# Review of a minibinder against a Marinilabiliales CIA30-domain protein

The target was an NADH:ubiquinone oxidoreductase intermediate-associated protein 30 (CIA30) domain-containing protein from a Marinilabiliales bacterium, possibly a single domain of it: MINLILIINLLIIPPDYNYTIDFGQNKNGEDWVVVVDGVMGGLSTSSSLLSENTIHFKGNISLENNGGFAALRGPKNNMDYSAYSNLEIRYRSKGQAFGIRFLKWDQFFMPYLKKTFDETSWEWKTVNISLNEFKEYILNNERDKKIDANDFDDISRLGIIVSNKKEGDFELEIDYIKLN

The starting binder had 94 residues: QKLNVKPTDKFEAIFDILEVLEKTEDKAIIRVKLTYDDDGDKEVFNLILYLKKEDDGVKVEYVQQENGDKTAAQPGEDSSSEVLKQLFEMAQAQ

Computed backbone of the complex, before any changes:
């Protein structure tokens, strides 16, 4: 009557279809580096700080001396993101919009993928977007092409940038960035 | 006076220095034709690069497109210093 086959399988868990950067002092974010236009003679200022569960990125944008950006650059990990479809970010911000960038290489002339996110008047928001809403840029010029999964297959770093041709203060606090 | 850079199997960039507009021991301003080939997607830019030599390498201060738009260098790069060093040395050799 009863065929009992007890099979204890050690499942090899497939690669995680979610990739999460969960910011915080004992989590992620110590290897994210502030870069401002001072490396090129600009006068913008910025700083970052890890809290228990967030990264805080703030500063002042100056357009003097052909400057006008502040960036928070993630570590070089050379990842293939072509298996993901969506990006989710939980953040609050004020002062200016910011962009999330997928950088293809550490060379100034290499293309990058960018999507701009609105400031939230310092309210926490969770925003989920499709990766095909990103646009590709070379030297700050938007390329005229549709973005698909193959454009995400060779990414050297993630990054955050404030660059709106607008002077003034900005603040951004990020809880996490999730690809899925 | 061409510098060919192929950072990946799918991407090639060719810097053709057309003119050295200014140079000193630690500065070069060069007119460059930059040709991309990104997996068959080709694009050409005419640029003015403002290069500066510092103690830790060559940096690009500004990138100007010759259509009148002037922009800061692309944020986020930190060490394209070998490409920039080679461009700077090519400019000095003129």
């Amino acid at each position: 009557m009863i065929n009992l086959i007890l099979i204890i399988n050690l499942l090899i868990i497939p690669p995680d279809y979610n990739y999460t950067i969960d910011f915080g002092q004992n989590k992620n974010g110590e290897d994210w580096v502030v870069v401002v236009d001072g490396v090129m003679g600009g006068l913008s200022t910025s700083s970052s700080l890890l809290s228990e569960n967030t990264i805080h990125f703030k500063g002042n944008i100056s357009l003097e001396n052909n400057g006008g950006f502040a960036a928070l650059r993630g570590p070089k990990n050379n990842m293939d993101y072509s298996a993901y479809s969506n990006l989710e970010i939980r953040y609050r911000s004020k002062g200016q919009a910011f962009g999330i960038r997928f950088l293809k290489w550490d060379q100034f002339f290499m293309p990058y993928l960018k999507k701009t996110f609105d400031e939230t008047s310092w309210e926490w928001k969770t925003v989920n977007i499709s990766l095909n809403e990103f646009k590709e840029y070379i030297l700050n010029n938007e390329r005229d092409k549709k973005i698909d999964a193959n454009d995400f297959d060779d990414i050297s770093r993630l990054g955050i940038i404030v660059s709106n041709k607008k002077e003034g203060d900005f603040e951004l606090e990020i809880d996490y960035i999730k690809l899925n | 006076q061409k510098l060919n850079v192929k950072p990946t199997d799918k991407f090639e960039a060719i810097f053709d220095i057309l003119e050295v507009l200014e140079k000193t021991e630690d500065k070069a301003i060069i007119r460059v034709k930059l040709t991309y080939d990104d997996d068959g997607d080709k694009e050409v830019f005419n640029l003015i690069l403002y290069l500066k030599k510092e103690d830790d390498g060559v940096k690009v201060e500004y990138v100007q497109q010759e259509n009148g738009d002037k922009t800061a260098a692309q944020p986020g790069e930190d060490s394209s210093s070998e490409v920039l060093k080679q461009l700077f040395e090519m400019a000095q050799a003129q």

## The site

The site consisted largely of target loops. Binder V5, P7, F11, A13 and F15 gathered around the target's hydrophobic F108–P111 stretch. Binder strands 3 to 5 met target I138, L139, N141 and R143, while strand 6 and the following loop reached target F69, R73 and R101.

All structures and binding effects described here were computed, and none was measured. Each design was compared with the parent sequence, meaning the best one so far. Mutations always refer to the binder.

## Strands 4 to 6 and their surroundings

The first design, K10W with Y62W, was predicted to be neutral. Loop position 10 made no lasting contact with either side chain. On strand 5, tryptophan kept the tyrosine's contact with target N66 and added N65, without evident gain.

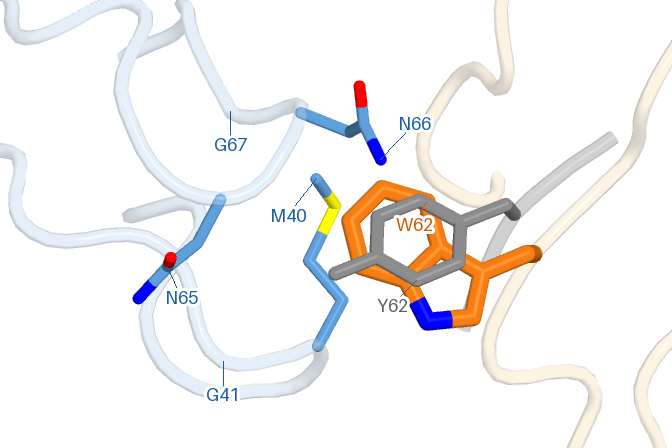
Y62W near target M40, N65 and N66, with the old side chain gray, the new one orange and target residues blue. The close-ups each come from a single predicted structure, whose polar contacts are dashed; the text follows the consensus of the predictions, so the two can differ.

Y62Q with Q74E was predicted to stabilize the complex and became the parent sequence. Position 62 moved from target N66 to M40. On strand 6, Q74 had only grazed target R101 and Y112, whereas E74 formed a salt bridge with R101. That charge pairing may have helped, but neither mutation was tested alone.

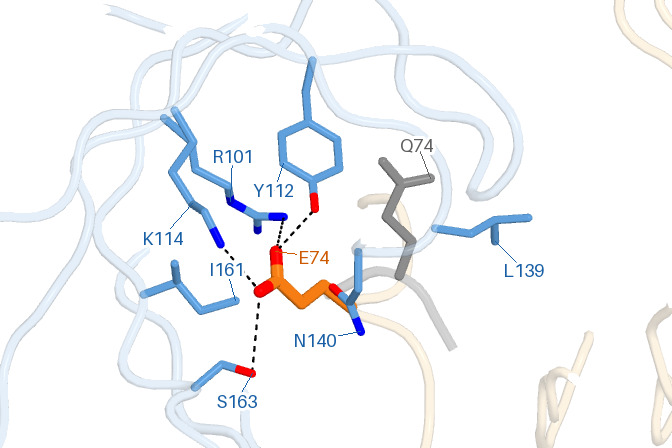
Q74E with target R101, Y112 and K114.

V63A with P75K was harmless in the prediction. Alanine on strand 5 still reached target F108. On strand 6, proline had rested against target M40 and F69, while lysine only brushed R101 and F108, so the proline contacts appeared dispensable in this pair.

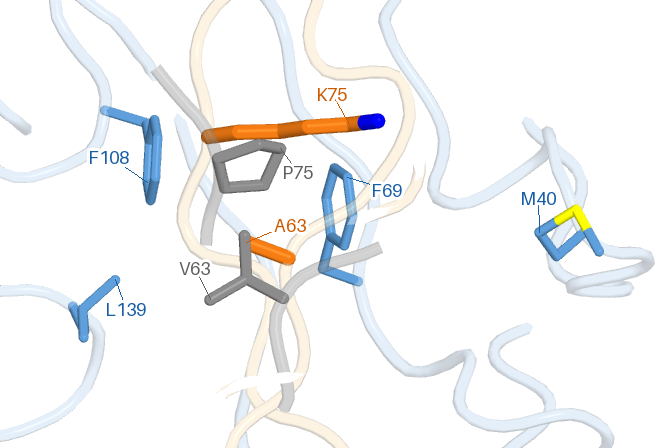
P75K and V63A with target M40, F69 and F108.

E43Q, on strand 4, was predicted to bind about as well as the parent. A hydrogen bond to target R143 replaced the salt bridge, suggesting that a neutral polar partner was enough.

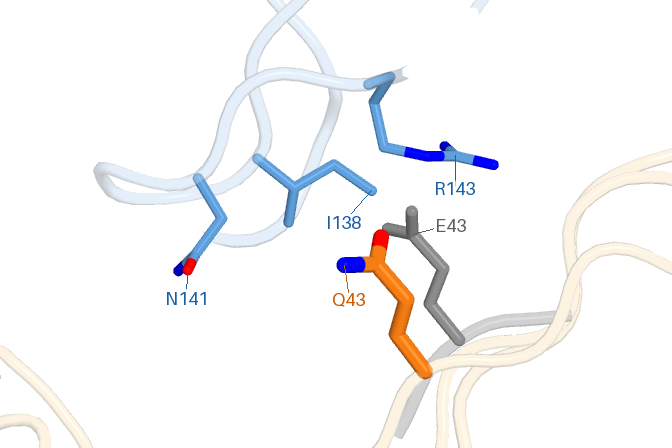
E43Q with target I138, N141 and R143.

L47P with L49Y came out behind in the prediction. These strand 4 positions still touched target L139 and F108 respectively, but binder V63 lost F108. Proline lacks the backbone NH used in strand pairing, and tyrosine adds bulk and a hydroxyl beside a hydrophobic patch. Either could have been responsible.

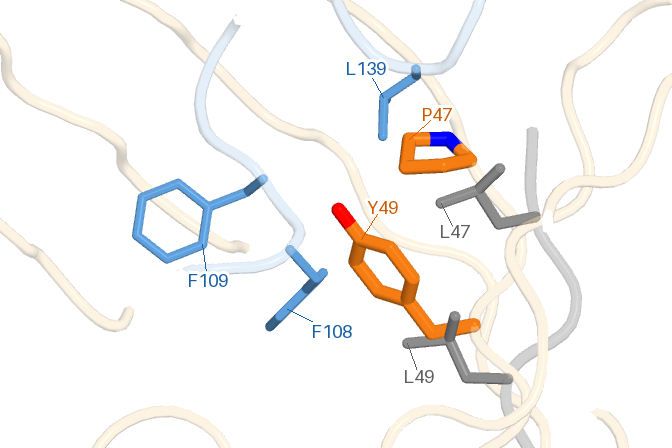
L49Y and L47P with target F108, F109 and L139.

## Around target R143 and the F108–P111 loop

For D38E with A72F, the prediction was essentially unchanged. On strand 3, glutamate kept the salt bridge to target R143 and added one to K145, but lay near the negative D151 as well as E136, perhaps offsetting the gain. On strand 6, alanine had nestled against target M40, while phenylalanine only skimmed M40 and N140.

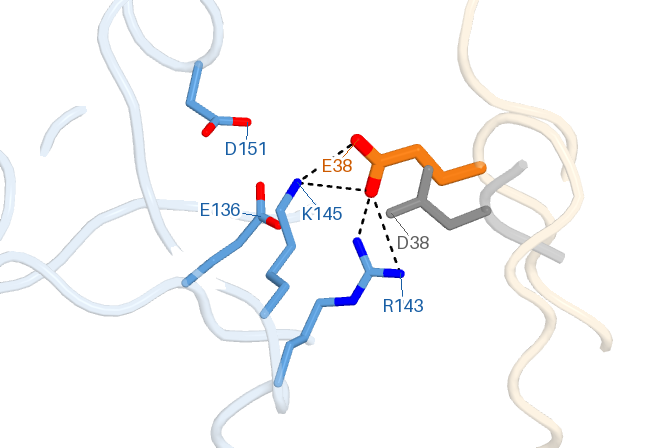
D38E with target E136, R143, K145 and D151.

D38Y with E43Y was also predicted to be neutral. Both salt bridges to target R143 disappeared. Y38 instead lay against target P111 and R143 and hydrogen-bonded to E136, removing a like-charge pairing, while Y43 touched I138 and hydrogen-bonded to R143. Packing and hydrogen bonds apparently could substitute for charge here.

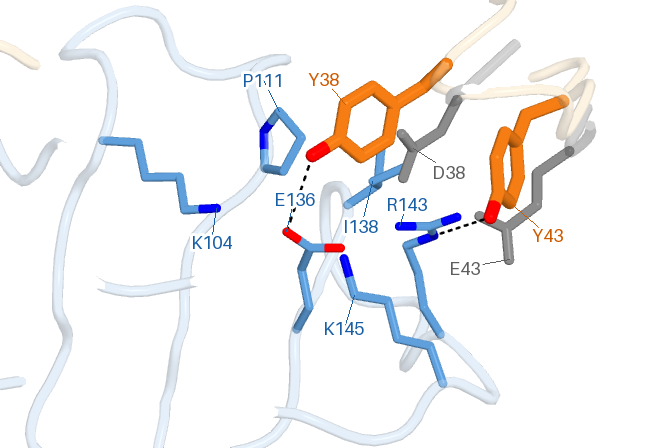
D38Y and E43Y with target P111, E136, I138 and R143.

E74M left predicted binding about where it was. Methionine exchanged the salt bridge to target R101 for contact with the F69 ring. Position 74 therefore did not seem to require an acid.

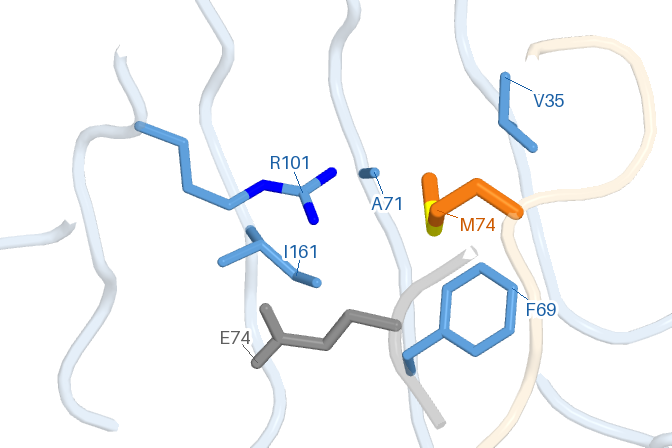
E74M with target F69 and R101, the old binder laid onto the new pose.

F11Y, on strand 2, was predicted to be harmless. The ring stayed against target M110 and P111, and the hydroxyl found K104. Binder Q65 and D69 meanwhile lost packing contacts elsewhere, and there was no net advantage.

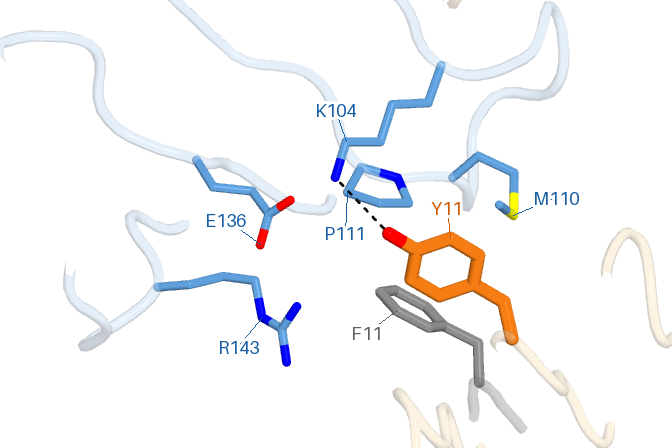
F11Y with target K104, M110 and P111.

F11M with D69N came out level in the prediction. Methionine lost the ring's contact with target M110 and merely grazed W105 and P111. At loop position 69, a salt bridge to target K165 gave way to hydrogen bonds with K165 and N141. The contacts did not explain why the looser packing cost so little.

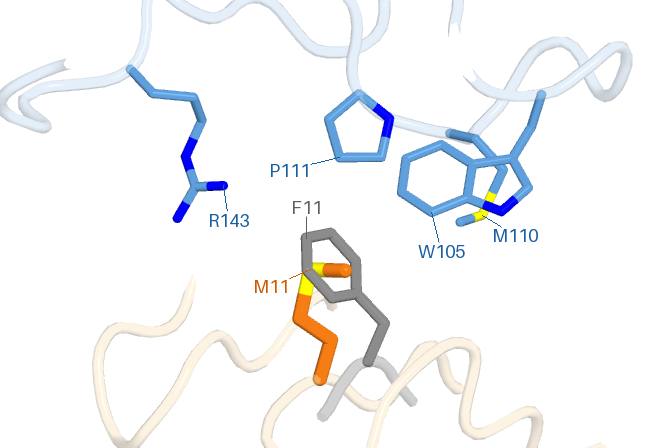
F11M with target W105, M110 and P111.

E43Y with V63F was predicted neither to stabilize nor to destabilize the complex. Y43 replaced the salt bridge to target R143 with packing and a hydrogen bond. F63 met target L139 rather than F108, and binder Q65 lost its hold on L139, so one contact may simply have displaced another. The parent sequence still carried only Y62Q and Q74E.

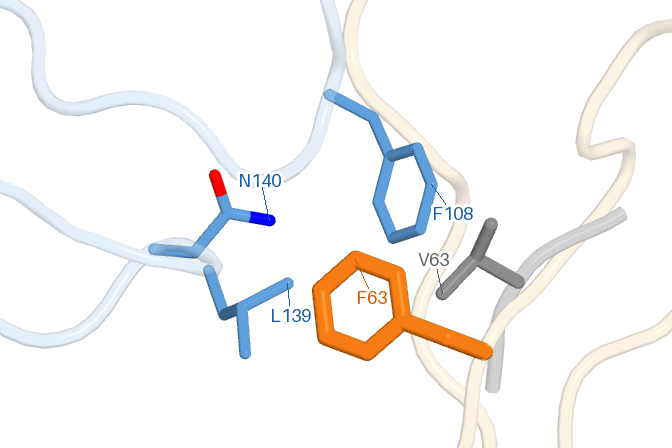
V63F with target F108, L139 and N140.

## The target's arginines and the L139–N141 loop

E77D, in the loop after strand 6, was predicted to be beneficial and became the parent sequence. Glutamate had formed a salt bridge with target R73 and touched R157. The shorter aspartate paired with R157 instead and kept the backbone hydrogen bond to target D106, despite lying near its negative charge.

Further away, binder Q65 switched its hydrogen bond from the backbone of target L139 to that of N140. Binder T71 also bonded to N140, and A72 settled against target G67. The benefit may have come from this wider reseating as much as from the new salt bridge.

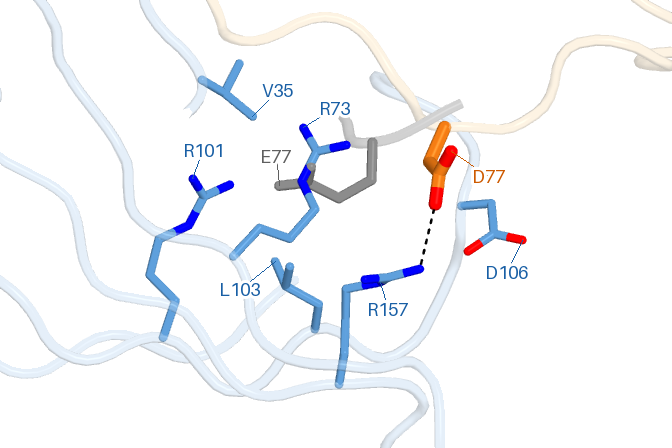
E77D with target R73, D106 and R157.

F45Y, on strand 4, was predicted to be deleterious. Tyrosine kept target L139 and N141 but lost I138, and the hydrogen bonds from binder Q65 and T71 to target N140 disappeared. A hydroxyl on the tip of the ring may have crowded this loop.

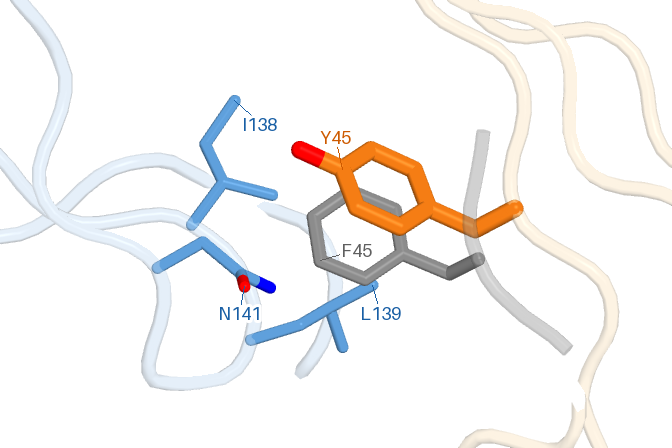
F45Y with target I138, L139 and N141.

With A72I, the design was predicted to bind worse. Alanine had touched target G67 and made a backbone hydrogen bond to N140, whereas isoleucine only brushed F69 and N140. Binder Q65 and T71 again lost their bonds to N140. The branched side chain probably fitted poorly in this particular arrangement of strand 6.

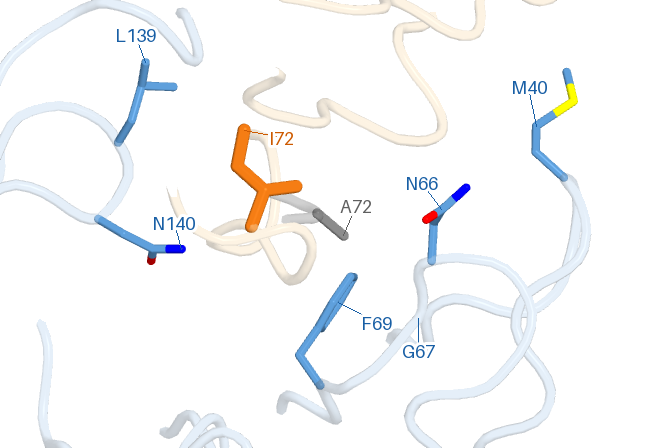
A72I with target G67, F69 and N140.

F45S with D77I was neutral in the prediction. Serine gave up the ring's packing and hydrogen-bonded to target N141. Isoleucine lost the links to target D106 and R157 and leaned on R73. The contacts did not account for such tolerance, although the bonds from binder Q65 and T71 to target N140 survived. Losing I138 was thus unlikely to be the whole problem with F45Y.

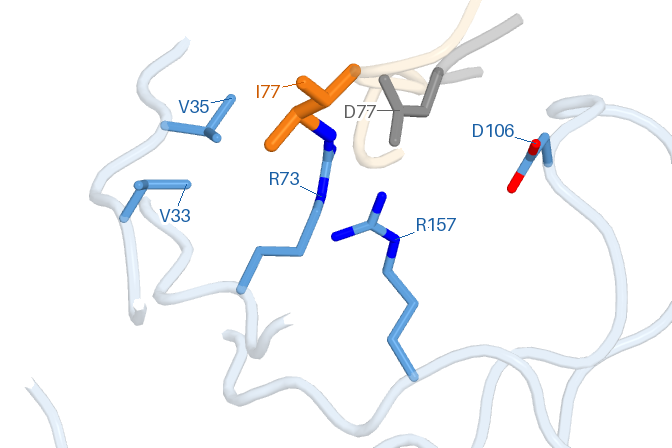
D77I with target R73, D106 and R157.

Q65E, on strand 5, was predicted to destabilize the complex. Glutamate kept the hydrogen bond to target N141 but lost the one to the N140 backbone, and binder A72 also lost its bond to N140. Glutamine's amide can donate to a backbone carbonyl and a carboxylate cannot, which offered a likely explanation.

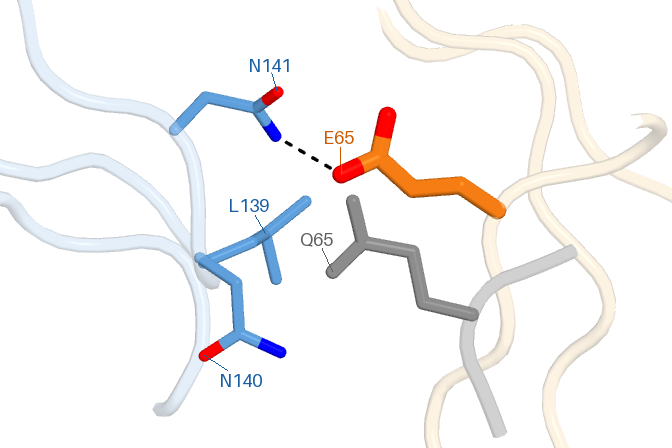
Q65E with target L139, N140 and N141.

## Between target N66–F69 and N140

A73S with E74M came out ahead in the prediction and became the parent sequence. On strand 6, A73 had only grazed the target, whereas S73 sat against target G67 and F69. Position 74 left target F69 and its salt bridges with R73 and R101 to lie against L139 and N140. Binder V5 and P7 gained target F109, while T71 and A72 lost their hydrogen bonds to N140.

Closer packing on both loops plausibly outweighed the lost polar contacts. E74M alone had been neutral, but in a different parent, so the credit could not be given to serine alone.

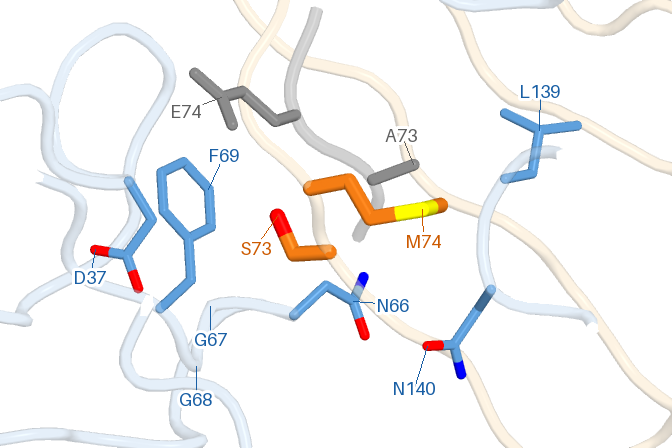
E74M and A73S with target G67, F69, L139 and N140.

Q64K with A72I was predicted to be harmless and was not carried forward. On strand 5, lysine stayed against target N66 but lost glutamine's hydrogen bond to its backbone. Isoleucine touched target N140, as alanine had. This parent already lacked the A72 contact with target G67 and the T71 and A72 hydrogen bonds to N140, which may be why isoleucine was tolerated here.

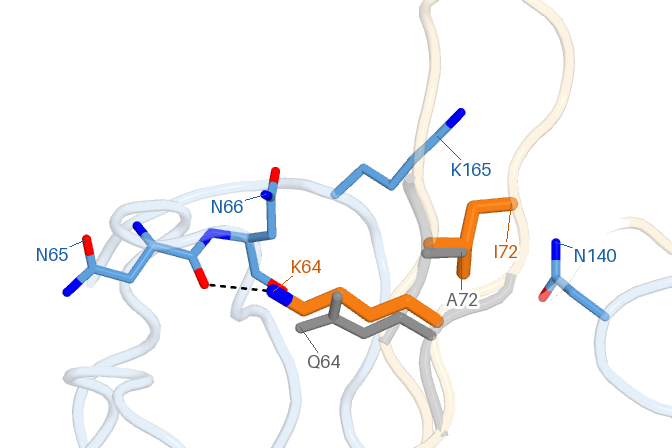
Q64K and A72I with target N65, N66 and N140.

## The resulting complex

The best design carried Y62Q, A73S, Q74M and E77D relative to the start. It was predicted to bind far better than the starting binder, with a confidently modelled interface.

Its sequence: QKLNVKPTDKFEAIFDILEVLEKTEDKAIIRVKLTYDDDGDKEVFNLILYLKKEDDGVKVEQVQQENGDKTASMPGDDSSSEVLKQLFEMAQAQ

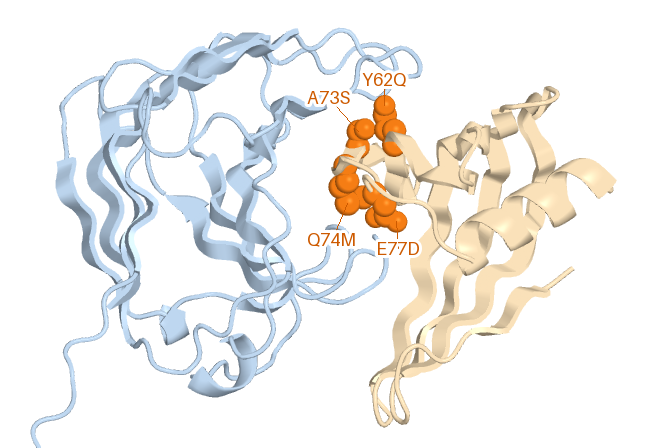
The whole final complex, with the target pale blue, the binder pale orange and side chains that differ from the start as orange spheres.

## What the target wants

The predictions favored hydrophobic cover for target F108–P111, supplied by binder V5, P7, F11, A13, F15, L49, V60, V63 and V83. Many of these positions were never varied, though 11 and 63 tolerated several side chains.

At target I138–N141, they favored keeping F45, L47 and the hydrogen-bond-donating amide of Q65. Every design that fell behind the E77D parent had lost the Q65 bond to the N140 backbone. On strand 6, they favored serine at 73 against target G67 and F69, together with methionine at 74 against L139 and N140. Alanine was the safest choice at 72.

Aspartate was preferred to glutamate at 77, although in the final model it lay against target Q107 and F108 while binder D78 paired with R157. Salt bridges to target R101, R143 and K165 appeared replaceable, and polar substitutions at 38 and 43 brought no predicted gain.

The predictions argued against glutamate at 65, tyrosine at 45, the combination of proline at 47 with tyrosine at 49, and isoleucine at 72 when that position sat against target G67.